# Mutating a minibinder against a HicA family toxin

The target is an addiction module toxin of the HicA family, from a Nitrososphaeria archaeon.

Target sequence: MSRLPNLSARDVAKRLHKLCFKKERQKGSRLTLGRSTGEKVTLPVHCDRELSRGVMKQVINLLEDRFNYTRPEAIEFLRTGRPLKIDCPLTY

Starting binder sequence: GILYLVSREQIDEVKRRYPEFKSAEDFIRWFLRFQGDEEPENVEGLKVKLIPDPDDDDMLWVSIYN

The predicted pose of the binder on its target:
Amino acid sequence: MSRLPNLSARDVAKRLHKLCFKKERQKGSRLTLGRSTGEKVTLPVHCDRELSRGVMKQVINLLEDRFNYTRPEAIEFLRTGRPLKIDCPLTY
Amino acid sequence: GILYLVSREQIDEVKRRYPEFKSAEDFIRWFLRFQGDEEPENVEGLKVKLIPDPDDDDMLWVSIYN
């Protein structure tokens, strides 16, 4: 099994932006990103340090549950920034 | 320090206003109000840096640090 990539909140936000996540709000060091289809992620943005394994697992679980990635696919996407499929829902 | 992701629709205004301020403190007070964050009154000694994403014009970070 692949090890979890060492990514900062900025790295993860950049990856999720390619899946059409946008900033919903930020209160201090808590950044909430959301997608028009209802997916949400909250990231700690204290600095450019690597995110905890717990936060990284939350992101991976979201990719598996809502984007139908396998775990290896989710890890590869986070590592490279290359989404398997871009499906940006239209907003009205 | 804290990193602030700038909302896409605000990026152009933040970039336009940034060079108009004479100090980091003045920019930070304006920026936090512009973001809708009315928090800290004490911005003395804080520094600021704009961090654009080299690959994505729709992503801008503002770093506020000591």

No binding is measured here, and every structure and outcome is a computed prediction.

## Round 1: I2V/Y4M/D58E

With I2V/Y4M/D58E, the binder is predicted to fall far short of the running best, the starting design. In its first strand, Ile2 originally rests on target Gly28 and Tyr4 on target Gln26, while loop residue Asp58 grazes target His17. The variant has no reliable pose, so the contacts cannot tell us which mutation is responsible.

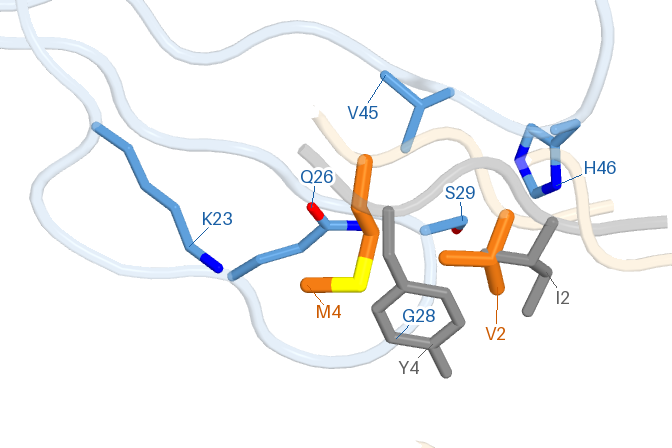
I2V and Y4M laid onto the earlier pose near target Gln26 and Gly28, with old side chains gray, new ones orange and target residues blue. Only one of the repeated predictions is pictured each time, with dashes for its possible hydrogen bonds; the text goes by what most predictions agree on, which may be fewer bonds.

## Round 2: I2M

Put simply, I2M is expected to leave the binder holding on about as before. Methionine covers target Gly28 as isoleucine does, suggesting that another large hydrophobic side chain can serve here. Binder Leu3 loses its main-chain hydrogen bond with target Val45 at no evident cost. We keep Ile2.

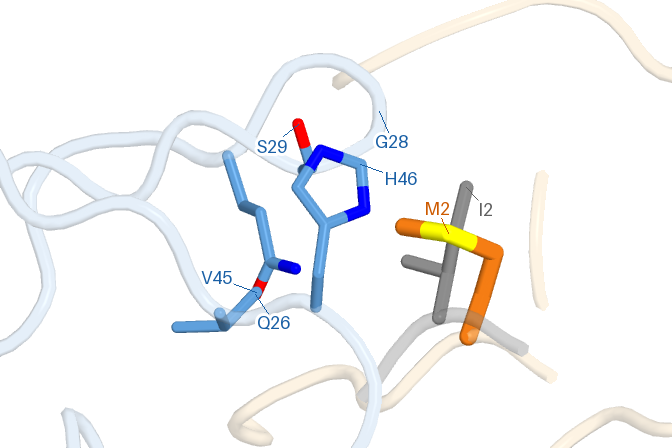
I2M near target Gly28 and Ser29.

## Round 3: L3I/D58A/M59I

Carrying L3I/D58A/M59I, the design is predicted to bind more weakly than the running best. Binder Ile3 meets target Arg10 but gives up leucine's contacts with Val45 and Cys47. In the binder's loop, Ala58 still grazes target His17, and Ile59 keeps Lys14 and His17 but loses Ala13. Isoleucine's branching near the backbone may fit poorly, though no mutation is isolated.

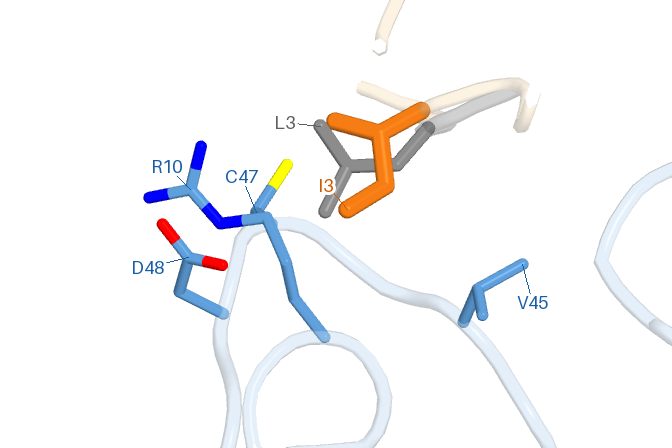
L3I beside target Arg10, Val45 and Cys47.

## Round 4: D55I/D56H/W61D

Checked computationally, D55I/D56H/W61D looks like a major downgrade, with no dependable pose. Binder Asp55 loses the charge that pairs with target Lys14, and Asp56, hydrogen-bonded to target His17, is replaced too. Trp61, in the third strand, normally covers target Arg10, Ala13 and Leu31. Putting a small charged group on that largely nonpolar patch is a plausible cause, but the three mutations cannot be separated.

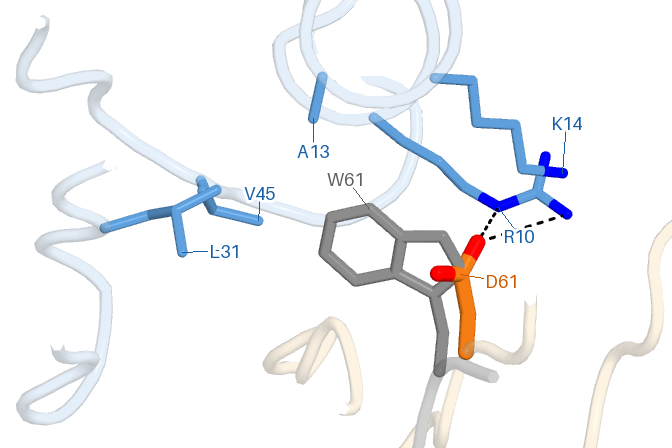
W61D facing target Arg10, Ala13 and Leu31.

## Round 5: Y4L

Under Y4L, predicted affinity drops sharply. The binder shifts, and Leu4 only brushes target Thr42 instead of lying against Gln26. Binder Leu3 loses its main-chain bond with target Val45, and Asp55 its salt bridge with target Lys14. In this design, tyrosine seems to help hold the binder in position.

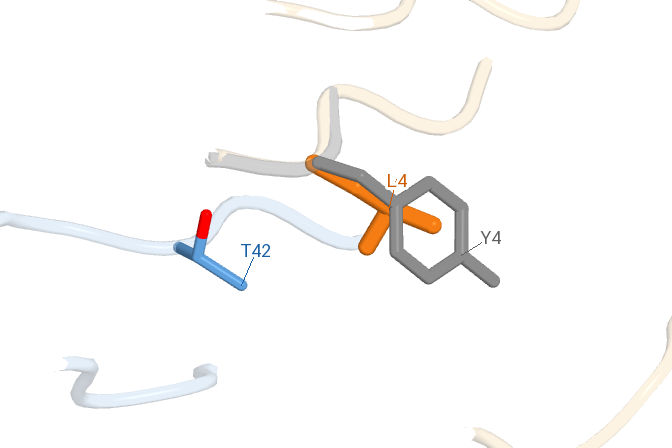
Y4L near target Thr42, with the old binder laid onto the new pose.

## Round 6: I2V/Y4E/Q35I

For I2V/Y4E/Q35I, modelled binding deteriorates greatly versus the running best. Binder Glu4 stays against target Gln26 and forms a salt bridge with Lys23. However, Val2 loses target Gly28, Ile35 in the second helix loses glutamine's faint touch on Lys23, and the pose shifts. A new charge pair does not guarantee a better interface.

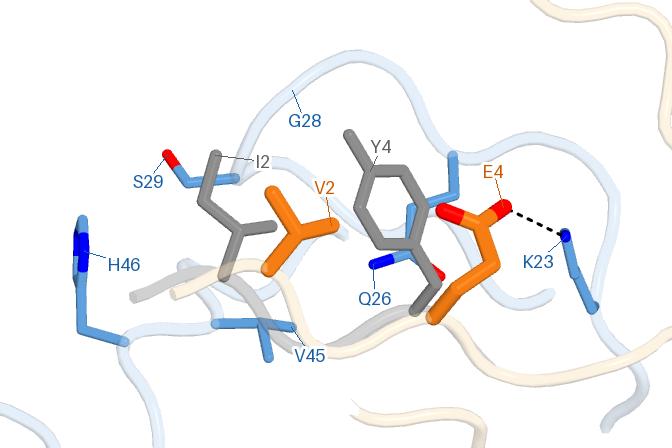
Y4E and I2V near target Lys23, Gln26 and Gly28.

## Round 7: M59L

With M59L, the binder is predicted to outperform the running best. Leu59 stays against Lys14 and His17 on the target's helix, while losing Ala13. Elsewhere, binder Asp37 gains a salt bridge with target Lys23, Tyr4 reaches Gly28, and Leu3 trades its main-chain bond with Val45 for packing. The less flexible leucine may seat the whole binder better. M59L is carried forward.

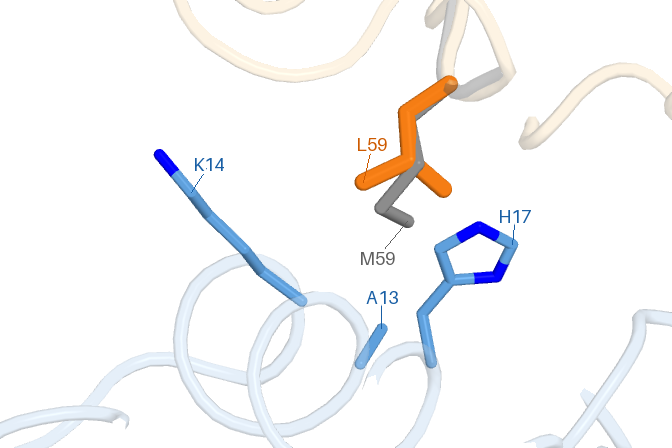
M59L beside target Ala13, Lys14 and His17.

## Round 8: Y4Q/D37S/L59F

Y4Q/D37S/L59F is expected to loosen the binder's grip considerably. Binder Gln4 stays on target Gln26 and hydrogen-bonds to the Gly28 backbone, and Phe59 adds contact with Ala13. But Ser37, short and uncharged, keeps only aspartate's bond to the target Gln26 backbone, losing the Lys23 salt bridge and packing on Arg25 and Gln26. Binder Gly1, Ile2 and Glu38 also lose contacts, and these losses together may outweigh the gains.

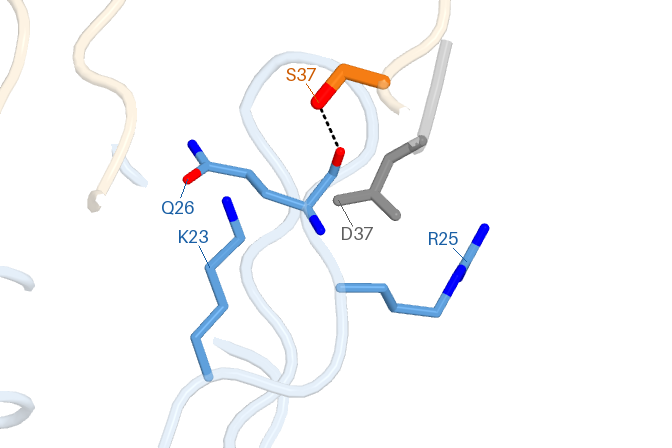
D37S near target Lys23, Arg25 and Gln26.

## Round 9: D58P

Carrying D58P, the design probably binds much like the running best, according to the prediction. Proline grazes target His17 as aspartate does, and the hydrogen bond to His17 passes from binder Asp56 to Asp57. The loop seems able to adjust. We retain Asp58.

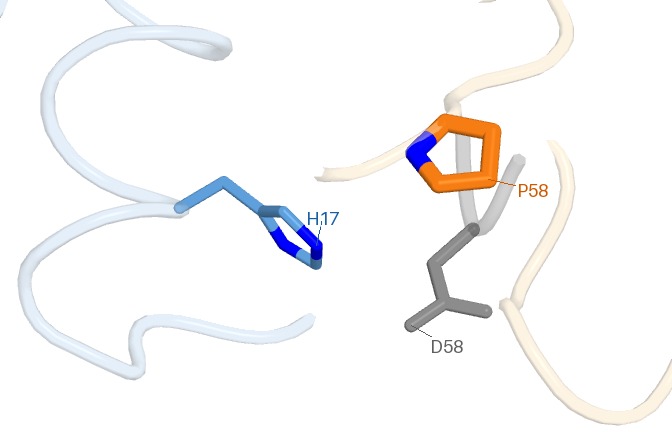
D58P next to target His17.

## Round 10: Y4F

In the calculations, Y4F looks like a downgrade. Binder Phe4 keeps target Gln26 but no longer reaches Gly28, and Leu3 swaps packing on target Val45 for a main-chain bond. Only a hydroxyl is removed, so its reach or polarity probably helps here.

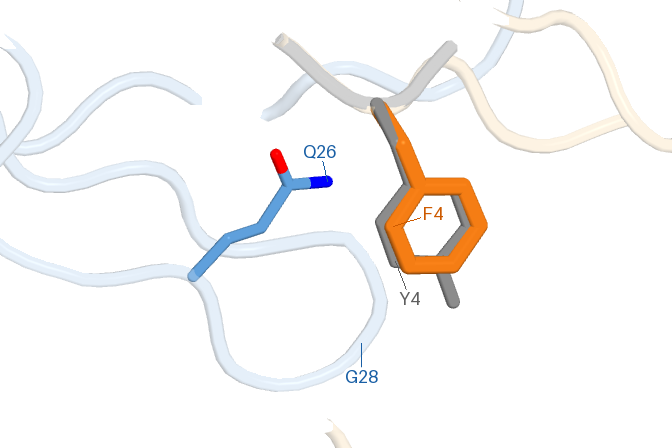
Y4F beside target Gln26 and Gly28.

## Round 11: I2L/Y4L/I51Q

Under I2L/Y4L/I51Q, predicted affinity hardly moves, and the running best stays. Binder Leu2 keeps target Gly28 but loses Ser29, while Leu4 keeps Gln26 but loses Gly28. In the second strand, Gln51 hydrogen-bonds to target Arg10, which isoleucine only grazes. Compare round 5, where Y4L is very costly. The new bond, Leu2 or the inherited Leu59 may compensate, so tyrosine's importance depends on context.

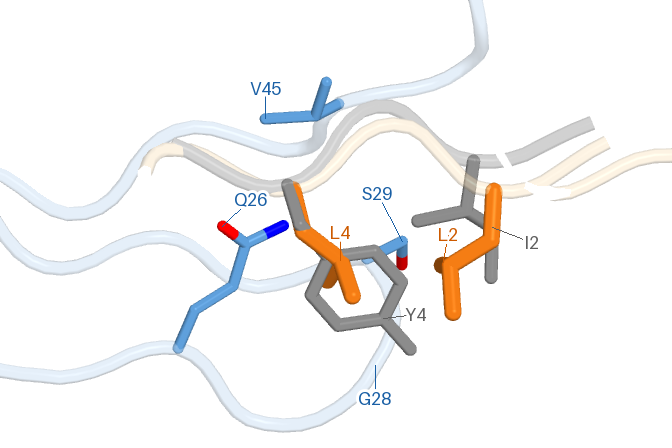
I2L and Y4L near target Gln26, Gly28 and Ser29.

## Round 12: L3D/D37E/S63A

For L3D/D37E/S63A, modelled binding improves over the running best. Binder Asp3 forms a salt bridge with target Arg10 and replaces packing on Val45 with a main-chain bond. The longer Glu37 leaves target Lys23, Arg25 and Gln26 to lie against Lys27 and bond to the Gly28 backbone, taking over from binder Glu38. In the third strand, Ala63 brushes target Cys47, where serine has no steady contact.

Binder Gln35 also bonds to target Lys23, and Trp61 reaches Val45. Acidic side chains plausibly suit this basic surface, but the gain belongs to the set. All three mutations are carried forward.

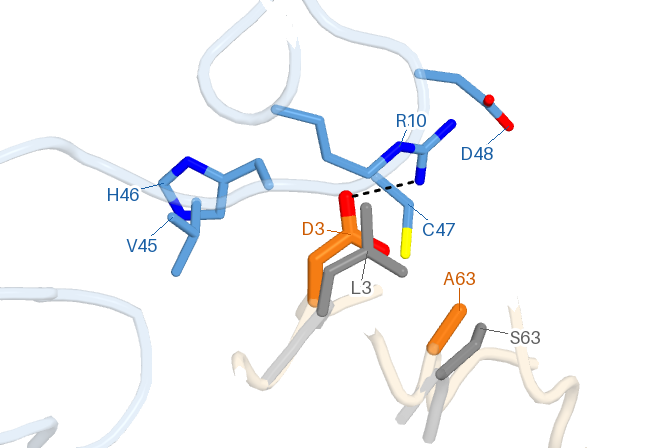
L3D and S63A near target Arg10, Val45 and Cys47.

## Round 13: E38Y

With E38Y, the binder is predicted to underperform the running best by a wide margin, and no trustworthy pose emerges. Binder Glu38 only skims target Lys27, so its contacts do not explain the result. The loop may need the charge or tolerate a ring poorly.

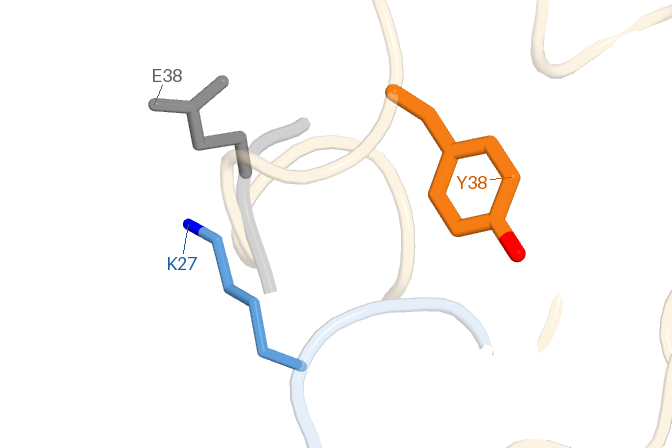
E38Y laid onto the earlier pose near target Lys27.

## Round 14: E38D/D55Y/L59Y

Put simply, E38D/D55Y/L59Y is expected to make the binder stick less tightly. Binder Asp38 gains a salt bridge with target Lys27, and Tyr59 keeps leucine's contacts while bonding to the Lys14 backbone. Yet Tyr55 loses the salt bridge with Lys14, and Asp53 stops packing against that lysine. The altered loop may fit the target's helix less well overall.

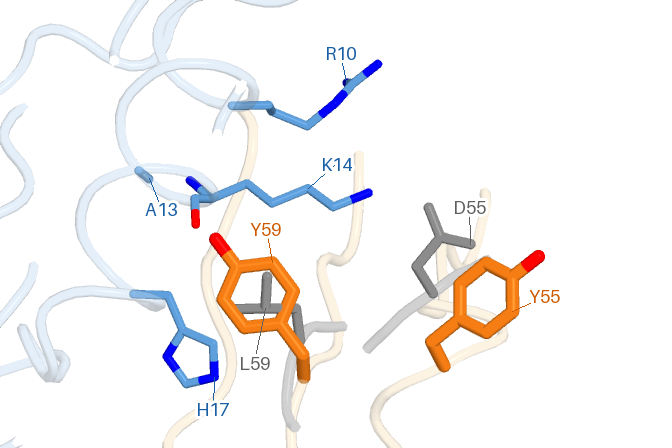
L59Y and D55Y near target Lys14 and His17.

## Round 15: E37A/D53Y/A63S

Carrying E37A/D53Y/A63S, the design is predicted to be far weaker than the running best. Binder Ala37 loses glutamate's hold on target Lys27 and Gly28. Tyr53 still lies against target Lys14 and bonds to the Arg10 backbone, but cannot form aspartate's salt bridge. Ser63 brushes target Cys47 as alanine does. Losing both acids is the likeliest explanation.

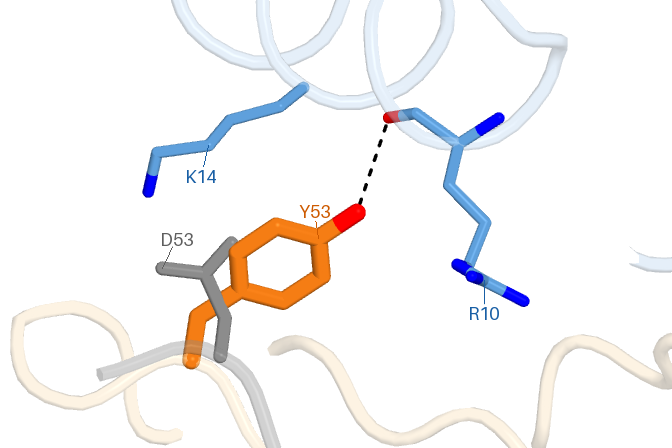
D53Y beside target Arg10 and Lys14.

## Round 16: I2V/E37A/D53E

Modelled together, I2V/E37A/D53E look like a severe downgrade. Binder Val2 keeps target Ser29 but loses Gly28, and Ala37 again makes no lasting contact. Glu53 preserves the salt bridge with target Lys14, though not the packing. E37A is shared with the previous round, which makes it a suspect, but I2V also accompanies large predicted losses in rounds 1 and 6.

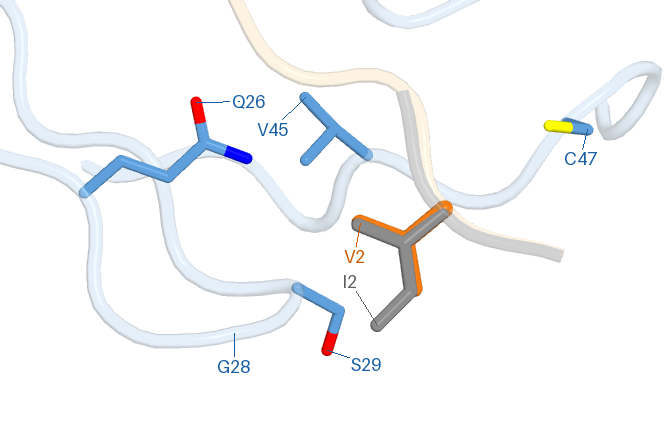
I2V near target Gly28 and Ser29.

## Round 17: E37Q/D55W/D58Q

Under E37Q/D55W/D58Q, computed affinity is essentially unchanged, and the running best stays. Binder Gln37 leaves target Lys27 but bonds to the backbones of Gln26 and Gly28. Trp55 and Gln58 only brush target Lys14 and His17, respectively, giving up a salt bridge and closer packing. Position 37 may therefore need hydrogen bonding more than charge, and the Asp55 salt bridge appears dispensable here.

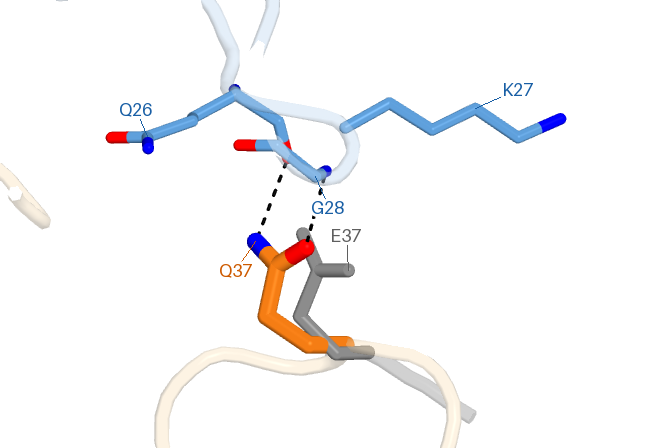
E37Q beside target Gln26, Lys27 and Gly28.

## Round 18: D3L

For D3L, predicted binding holds steady versus the running best. Binder Leu3 loses the salt bridge but packs against target Val45 and His46 as well as Arg10 and Cys47, and keeps the backbone bonds to Gln26 and Val45. Packing seems to substitute for charge. This reversal suggests that round 12's gain owes more to D37E, S63A or both. We keep Asp3.

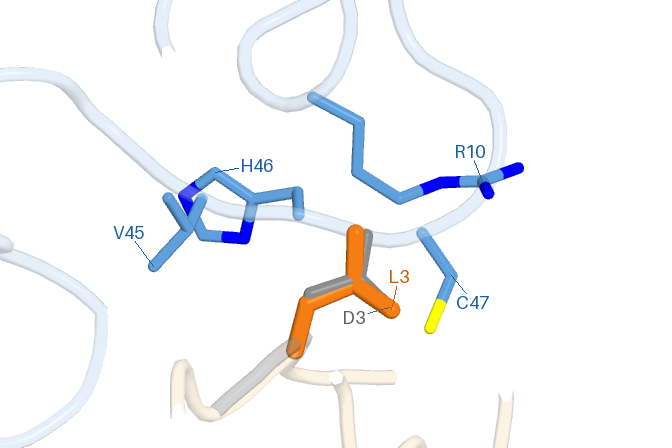
D3L among target Arg10, Val45, His46 and Cys47.

## The final design

The overall best comes from round 12 and carries L3D/D37E/M59L/S63A. It is predicted to bind far better than the starting design, with a confidently modelled interface.

Final binder sequence: GIDYLVSREQIDEVKRRYPEFKSAEDFIRWFLRFQGEEEPENVEGLKVKLIPDPDDDDLLWVAIYN

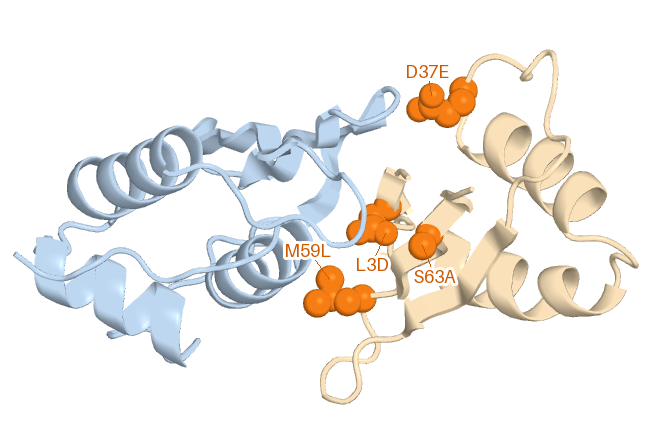
The final complex, with the target pale blue, the binder pale orange and side chains that differ from the start as orange spheres.

## What this target wants

The predictions favor a binder whose first strand is anchored by backbone hydrogen bonds, from Gly1 to target Cys47, position 3 to Gln26 and Val45, and Leu5 to Lys23 and Gln26. Position 2 suits isoleucine or methionine against target Gly28, position 3 accepts aspartate or leucine, and position 4 is safest as tyrosine against Gln26.

At binder position 37, they favor glutamate, or perhaps glutamine, reaching the target backbone at Gly28, with Glu38 left in place. Against the target's helix, they favor Asp53 paired with Lys14 and Leu59 lying on Lys14 and His17. Binder Trp61 covers target Arg10, Ala13, Leu31 and Val45, although it is never varied alone. Positions 55 and 58 appear more forgiving.

The clearest mutations to avoid are E38Y, Y4F and, without other changes, Y4L. Valine at position 2, alanine or serine at 37, replacements for Asp53 and aspartate at 61 appear only in poorly predicted combinations, so they warrant caution without individual blame.